The target was a (3R)-hydroxymyristoyl-ACP dehydratase from Candidatus Accumulibacter, with the sequence: MCLMPHVQQIRIDDTSATLQLTVVPSLDYFPGHFPNHPILPGVVQVDWVVRLARQYLGVRCTGFSALRALKFSAPILPGRRLSLQIDWSPERQCLDFAYCDGKRPMSSGQIFFAIGAAG

The starting design was a minibinder of 73 residues: MSELEEVIRYLTAEEGYAELERYMEENDTIEEIEKIDNGRRIRVRVRDEENNRIVILIFPLEPSEDALARLLQ

The site combined a target strand running from Ser65 to Phe72, a helix carrying Gly42, Val43 and Val46, and nearby loop residues such as His33 and Phe64. Binder residues 30 to 35 lay along the target strand and paired with it through backbone hydrogen bonds. The binder's first helix presented Met24 and Glu25, while its second presented Ala67, Leu68, Leu71 and Leu72.

All structures and binding changes described here were computed predictions, and none was measured in the laboratory. Each candidate carried two mutations and was compared with the parent sequence, meaning the best design up to that point. Mutated residues always belong to the binder.

The first candidate combined Glu31 to Gln with Leu72 to Phe. Glu31 had made a backbone hydrogen bond with target Ala69, and Leu72 had rested against target Phe64. Compared with the parent sequence, the pair was predicted to reduce affinity greatly. Both contacts survived, and binder Ile33 also reached target Leu70. The lost charge or the bulkier ring may have mattered, but the contacts did not explain the decline.

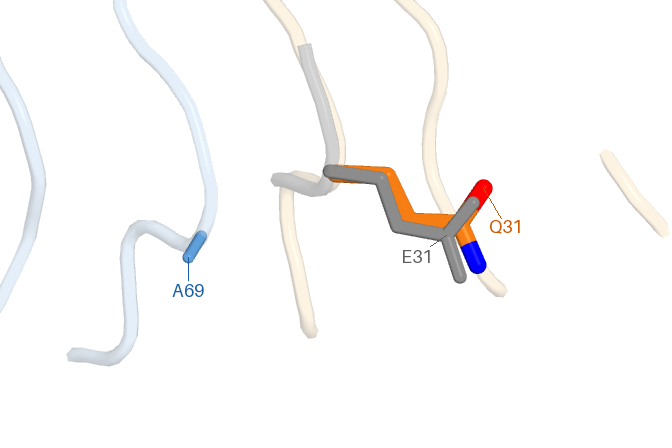
Glu31 to Gln beside target Ala69, with the old side chain gray, the new one orange and target residues blue, as in all the close-ups. Here and below, any dashes link polar atoms that lie close in one sampled model; the text goes by what most predictions agree on, which may be fewer bonds.

Next came Glu25 to Phe and Glu34 to Ala. Glu25 had touched target His33 and hydrogen-bonded to the backbone of target Gly42, while Glu34 lay against target Ala66. For predicted binding, these mutations were harmful. Phe25 settled against target Phe34 and Ile39, Ala34 only grazed the target strand, and binder Lys35 lost its backbone bond to target Ser65. A phenyl ring cannot replace a carboxylate's hydrogen bond, which may account for part of the loss.

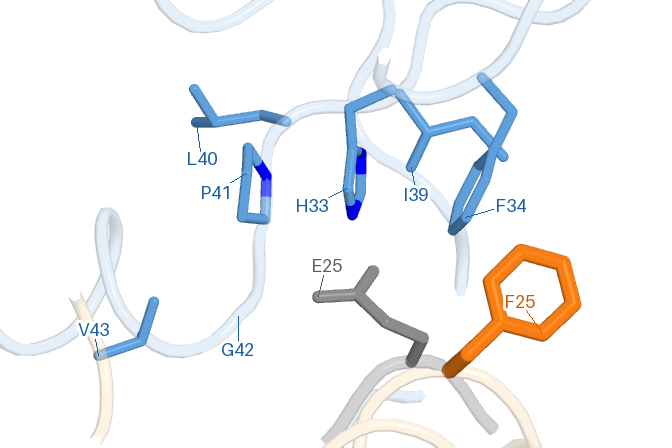
Glu25 to Phe near target His33, Phe34, Ile39 and Gly42.

Asn27 to Leu altered a loop residue that touched target Ser73, and Leu72 to Ile altered the contact with target Phe64. Under these mutations, modelled affinity fell sharply. Yet Leu27 spread across target Phe72, Ser73 and Ala74, and Ile72 still met Phe64. The contacts offered no clear cause, and the added hydrophobic packing did not make a better design.

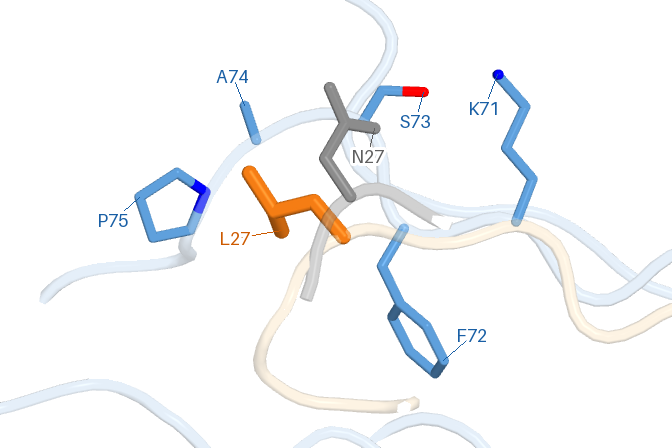
Asn27 to Leu beside target Phe72, Ser73 and Ala74.

Glu26 to Ile was paired with Glu32 to His. Glu26 had only brushed target Phe72, whereas Glu32 lay against target Arg68 and formed a salt bridge with it. The pair pushed predicted binding downward. Ile26 remained peripheral, and His32 made only faint contact with target Leu67 and Arg68. The binder's Glu25 also left target His33, and its Lys35 lost the bond to target Ser65. Since histidine is mostly neutral, the missing salt bridge was a plausible cause.

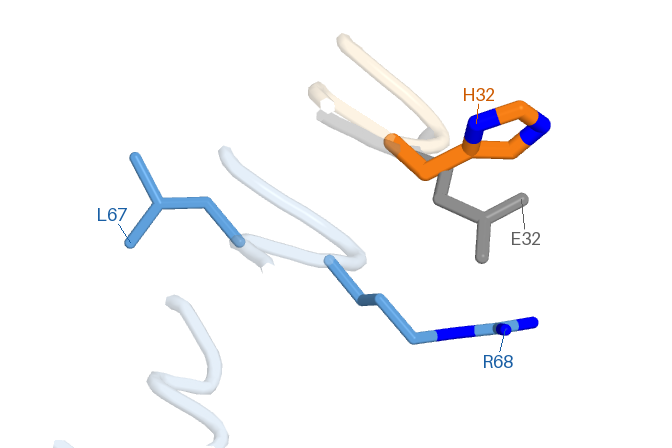
Glu32 to His near target Leu67 and Arg68.

Glu31 to Ile and Leu72 to Glu changed the residues that bonded to target Ala69 and touched target Phe64, respectively. What they produced was much weaker predicted binding. The binder could not be placed reliably, so no new contacts could be assigned. A carboxylate is poorly suited to packing against a phenyl ring, although the change at position 31 may also have contributed.

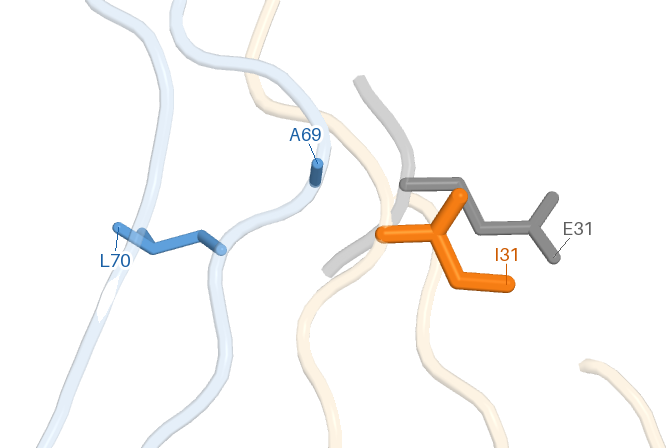
Glu31 to Ile near target Ala69 and Leu70.

Another candidate carried Asp28 to Asn and Leu71 to Thr. Asp28 had skimmed target residues Leu70 to Phe72, while Leu71 packed against target Val43 and Val46. Predicted affinity for this variant dropped steeply, and its position on the target was uncertain. Threonine is shorter and more polar than leucine and would probably cover the two valines poorly, though its effect was not isolated.

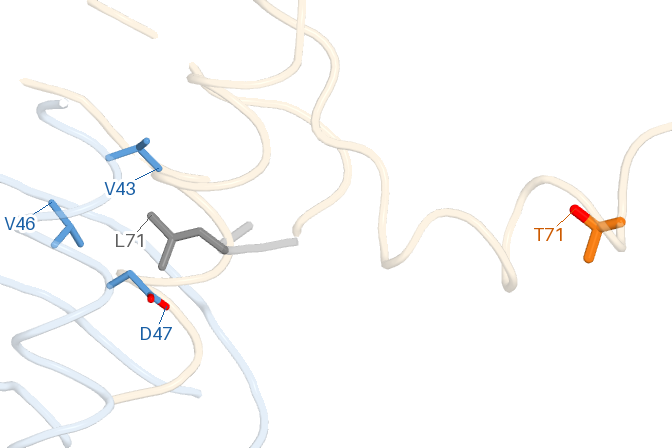
Leu71 to Thr, laid onto the parent's pose, near target Val43, Val46 and Asp47.

Thr29 to Arg, at a position in slight contact with target Leu70 and Lys71, was combined with Leu72 to Glu, opposite target Phe64. Relative to the parent sequence, the pair was expected to reduce affinity severely. Again no dependable binding arrangement emerged. Glu72 had now given this result with two different partners, which strengthened the inference that a charge was unwelcome beside Phe64.

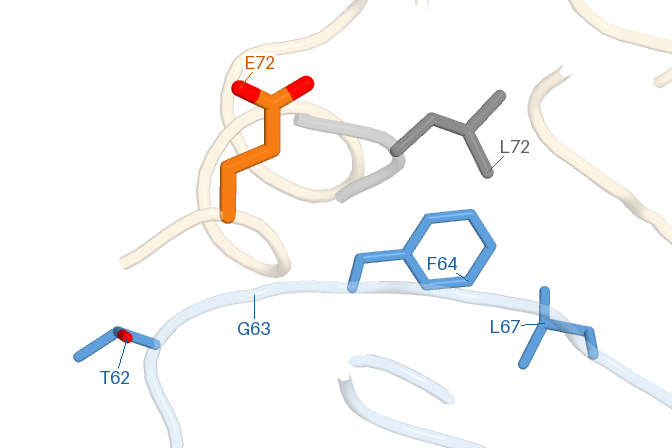
Leu72 to Glu, laid onto the parent's pose, near target Phe64 and Leu67.

Met24 to His replaced a side chain nestled against target Gly42, Val43 and Phe72, while Glu32 to Lys replaced the salt-bridge partner of target Arg68. For modelled binding, the combination was very harmful, and the complex could not be predicted with confidence. Either mutation could have been responsible, since one would put a polar ring on a nonpolar patch and the other a positive charge beside arginine.

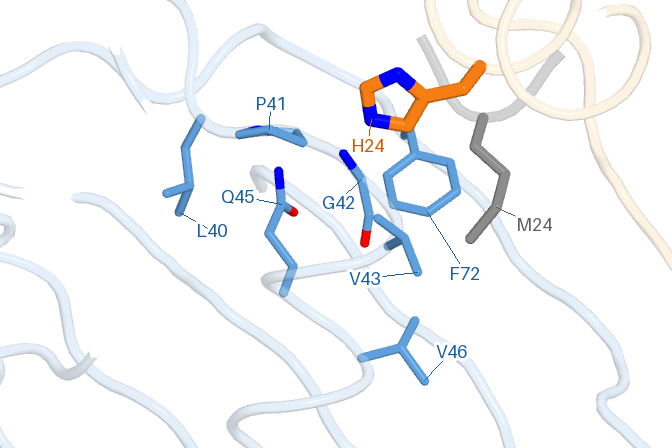
Met24 to His, laid onto the parent's pose, near target Gly42, Val43 and Phe72.

Ile33 to Met and Leu68 to Val were both hydrophobic exchanges. Ile33 had met target Leu67 through both backbone and side chain, and Leu68 had touched target Val43. Under these mutations, computed affinity went far down. The new residues kept the same partners, leaving the result unexplained by contacts. Methionine and valine generally favor strands and helices less, respectively, than the residues they replaced, so the binder's own structure may have suffered.

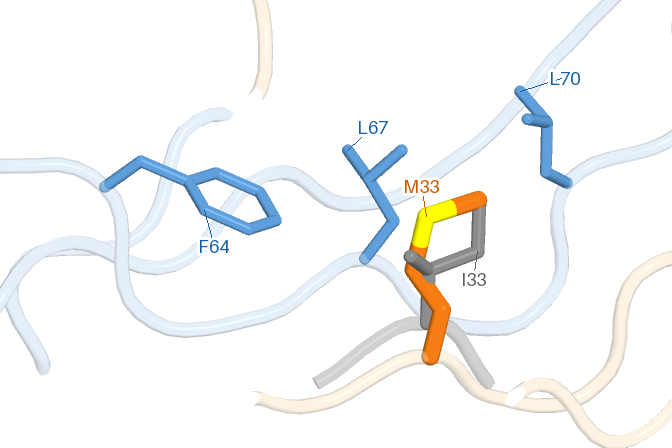
Ile33 to Met near target Phe64, Leu67 and Leu70.

Glu19 to Leu came together with Glu25 to Asp. Glu19 had no persistent target contact, while Glu25 touched target His33 and bonded to the backbone of target Gly42. The pair pushed predicted binding upward, and this candidate became the parent sequence. Leu19 stayed clear of the target. Asp25 kept the Gly42 bond, added a hydrogen bond to His33 and packed against target Ile39. Elsewhere, binder Asp28 gained a backbone bond with target Phe72, although binder Leu71 lost touch with target Val43. The shorter side chain probably placed its carboxylate better, but a contribution from Leu19 could not be excluded.

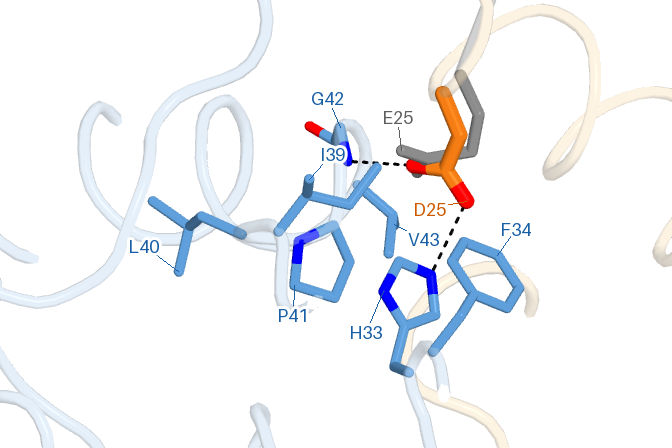
Glu25 to Asp near target His33, Ile39 and Gly42.

Val44 to Ser and Arg53 to Lys lay in the binder's third and fourth strands, where neither residue had lasting contact with the target. What they produced was tighter predicted binding, and both were carried forward. The new residues also stayed off the interface, and the only change there was that binder Glu32 ceased packing against target Arg68. The contacts did not explain the gain, which may have arisen within the binder's fold.

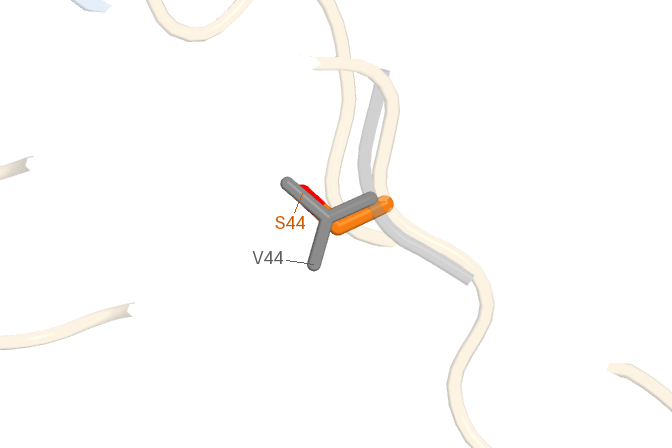
Val44 to Ser, with no target residue close enough to be drawn.

The following candidate joined Glu21 to Asp with Lys35 to Ile. Glu21 had no regular target partner, but Lys35 packed against target Phe64, hydrogen-bonded to its backbone and paired with the backbone of target Ser65. Predicted affinity for this variant fell markedly. Asp21 grazed target Val43 and binder Glu32 packed against target Arg68 again, while Ile35 kept the Phe64 packing but neither hydrogen bond. That end of the paired strand had probably lost its anchor.

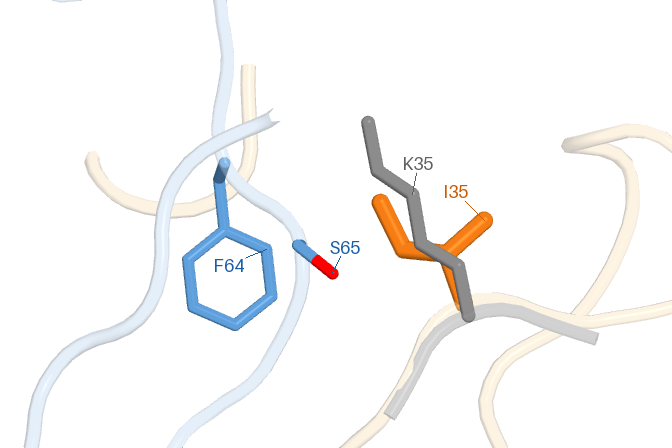
Lys35 to Ile beside target Phe64 and Ser65.

Asn27 to Gly and Asp28 to Phe changed adjacent loop residues, the first touching target Ser73 and the second sharing a backbone bond with target Phe72. Compared with the parent sequence, they were predicted to enhance affinity, and both were retained. Those two contacts disappeared, leaving Gly27 faintly touching Phe72 and Phe28 faintly touching target Leu70 and Phe72. The contacts thus gave no reason for the improvement, though glycine may have let the loop turn with less strain.

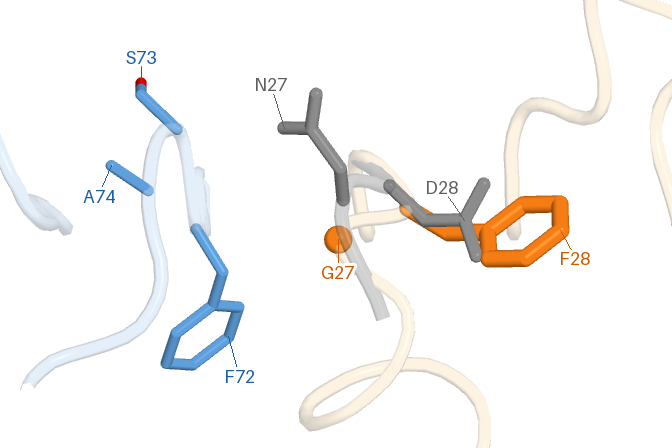
Asp28 to Phe and Asn27 to Gly near target Phe72, Ser73 and Ala74.

Asp25 to Tyr was tested with Lys35 to Thr. Asp25 had bonded to target His33 and Gly42 and touched target Phe34, while Lys35 held target Phe64 and Ser65. For predicted binding, the pair was strongly harmful. Tyr25 shifted to target His37 and Ile39, hydrogen-bonding to the former, and Thr35 lost its hold altogether. Binder Gly27 and Ala67 found new contacts at target Lys71 and Val44, but binder Arg70 approached the like-charged target Arg51. Removing two polar anchors had probably allowed the binder to slip.

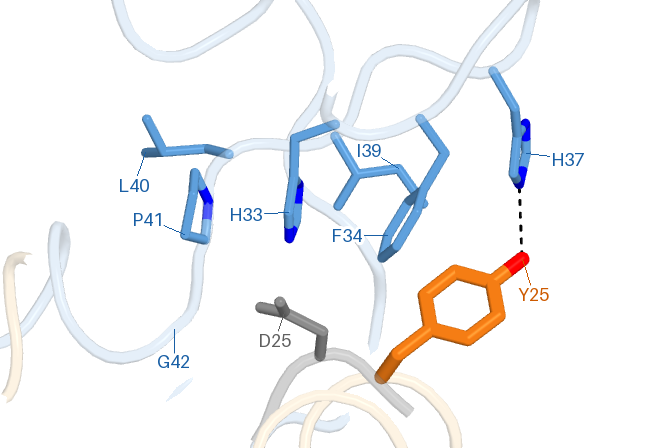
Asp25 to Tyr near target His33, His37, Ile39 and Gly42.

Phe28 to Lys changed a marginal contact with target Leu70 and Phe72, and Leu72 to Val shortened the side chain facing target Phe64. Under these mutations, modelled affinity held about steady, and the parent sequence was kept. Both new residues preserved the old contacts, and binder Glu34 gained a salt bridge with target Arg68. Position 28 therefore seemed not to require a ring. The tolerance of Val72 also suggested that branching near the backbone could not by itself explain the earlier Ile72 result.

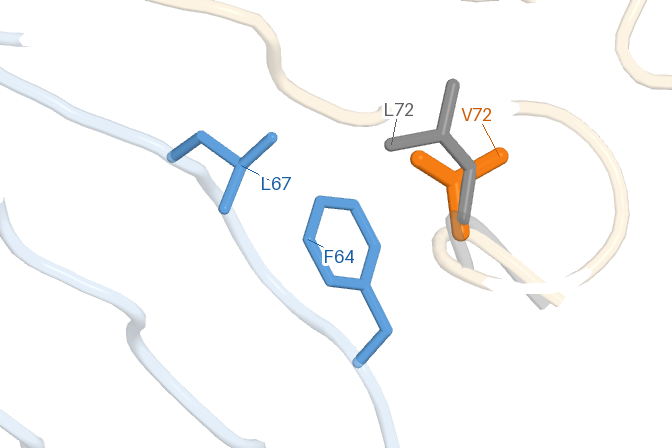
Leu72 to Val near target Phe64 and Leu67.

Ile30 to Phe and Glu34 to Tyr introduced two rings into the pairing strand. Ile30 had met target Leu70 through backbone and side chain, while Glu34 lightly touched target Ser65, Ala66 and Arg68. The pair pushed computed binding downward. Phe30 added contacts with target Ala69 and Phe72, and Tyr34 packed against Ala66. However, the binder lost both the Glu32 salt bridge to Arg68 and the Lys35 bond to Ser65, suggesting that the extra bulk displaced the strand.

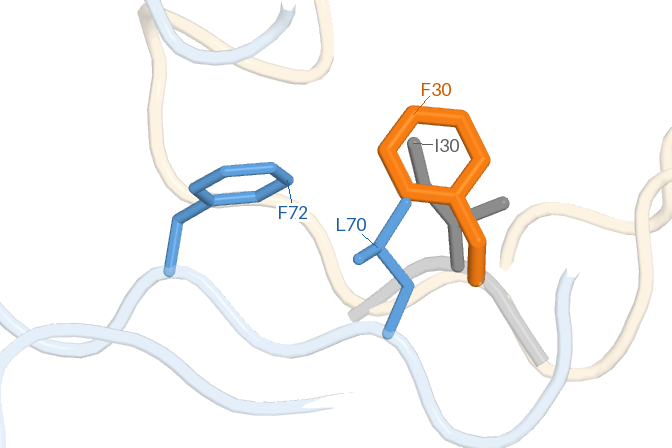
Ile30 to Phe beside target Leu70 and Phe72.

Met24 to Asn was combined with Thr29 to Gln. Met24 had covered target Gly42, Val43 and Phe72, while Thr29 sat at the fringe of target Leu70 and Lys71. What resulted was far weaker predicted binding. Asn24 scarcely reached its patch, and binder Glu21 and Asp25 lost their contacts with Val43 and Gly42, respectively. Gln29 and binder Glu31 now bonded to the Leu70 backbone in place of binder Ile30. A short polar side chain probably left the patch underfilled, and the strand pairing appeared to shift.

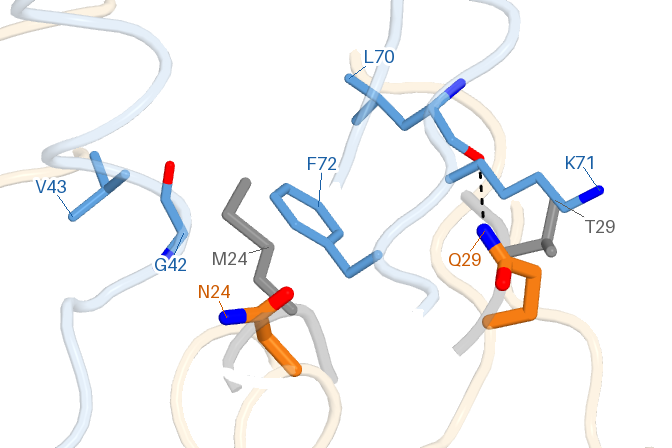
Met24 to Asn and Thr29 to Gln near target Gly42, Val43, Leu70 and Phe72.

Asp25 to Met replaced the hydrogen-bonding partner of target His33 and Gly42, and Glu31 to Ala trimmed the residue paired with target Ala69. Predicted affinity for this variant went down substantially. Ala31 kept its backbone bond, but Met25 retained only the packing against target Phe34, and binder Glu21 left target Val43. As with the aromatic substitutions, the result suggested that position 25 needed a carboxylate, although Ala31 may have shared in the loss.

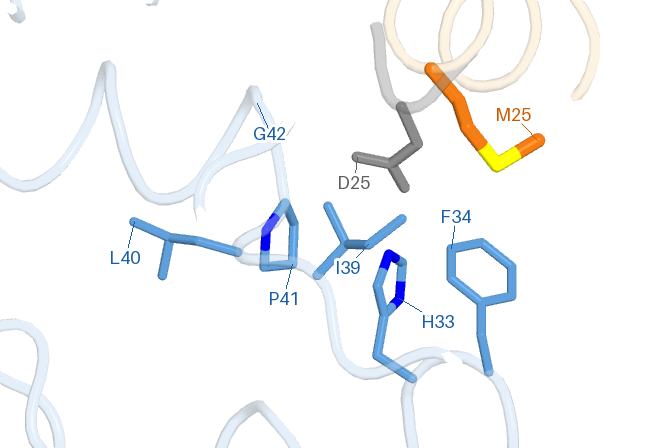
Asp25 to Met near target His33, Phe34 and Gly42.

Met24 to Trp enlarged the side chain lying on target Gly42, Val43 and Phe72, while Gln73 to Leu changed the terminal residue, which grazed target Phe64. Against the parent sequence, the pair was predicted to reduce affinity greatly. Trp24 additionally reached target Val46, Leu67 and Leu70, and Leu73 made no sustained contact. Binder Ile33 and Glu34 gained contacts, but Glu21 left target Val43 and Lys35 lost its bond to the Phe64 backbone. The rigid indole may have wedged the surfaces out of their best fit.

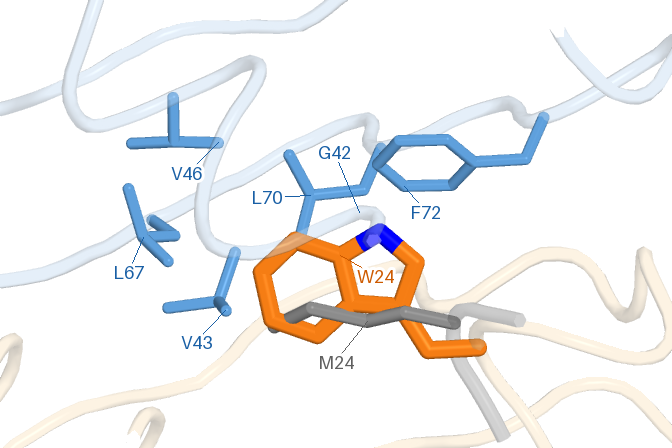
Met24 to Trp among target Gly42, Val43, Val46, Leu67, Leu70 and Phe72.

The best design therefore carried Glu19 to Leu, Glu25 to Asp, Asn27 to Gly, Asp28 to Phe, Val44 to Ser and Arg53 to Lys. Its interface was modelled with confidence, and its predicted binding was far better than that of the starting design.

Its sequence was: MSELEEVIRYLTAEEGYALLERYMDEGFTIEEIEKIDNGRRIRSRVRDEENNKIVILIFPLEPSEDALARLLQ

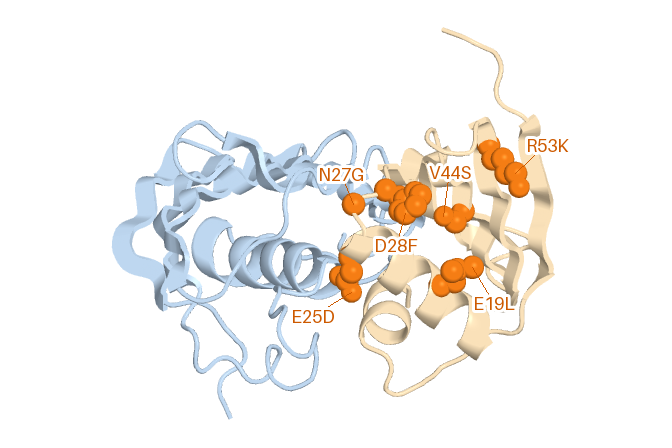
The whole final complex, with the target pale blue, the binder pale orange and the side chains that differ from the start shown as orange spheres.

The predictions favored a binder whose strand paired with the target backbone from Ser65 to Leu70, with Ile30 and Ile33 covering target Leu70 and Leu67. They favored three polar anchors: a short carboxylate at position 25 for target His33 and Gly42, a glutamate at 32 for target Arg68, and a lysine at 35 for the backbone around target Phe64. The hydrophobic surface was best served by a flexible methionine at 24 against target Gly42, Val43 and Phe72, by Ala67, Leu68 and Leu71 over target Val43 and Val46, and by leucine or perhaps valine at 72 against target Phe64. Glu31 was also best left in place, and the loop did well with Gly27.

Because mutations came in pairs, these preferences remained inferences. The predictions argued against polar or charged residues on the hydrophobic patches, against rings at positions 24, 25 and 30, and above all against trading the anchoring hydrogen bonds and salt bridge for additional packing.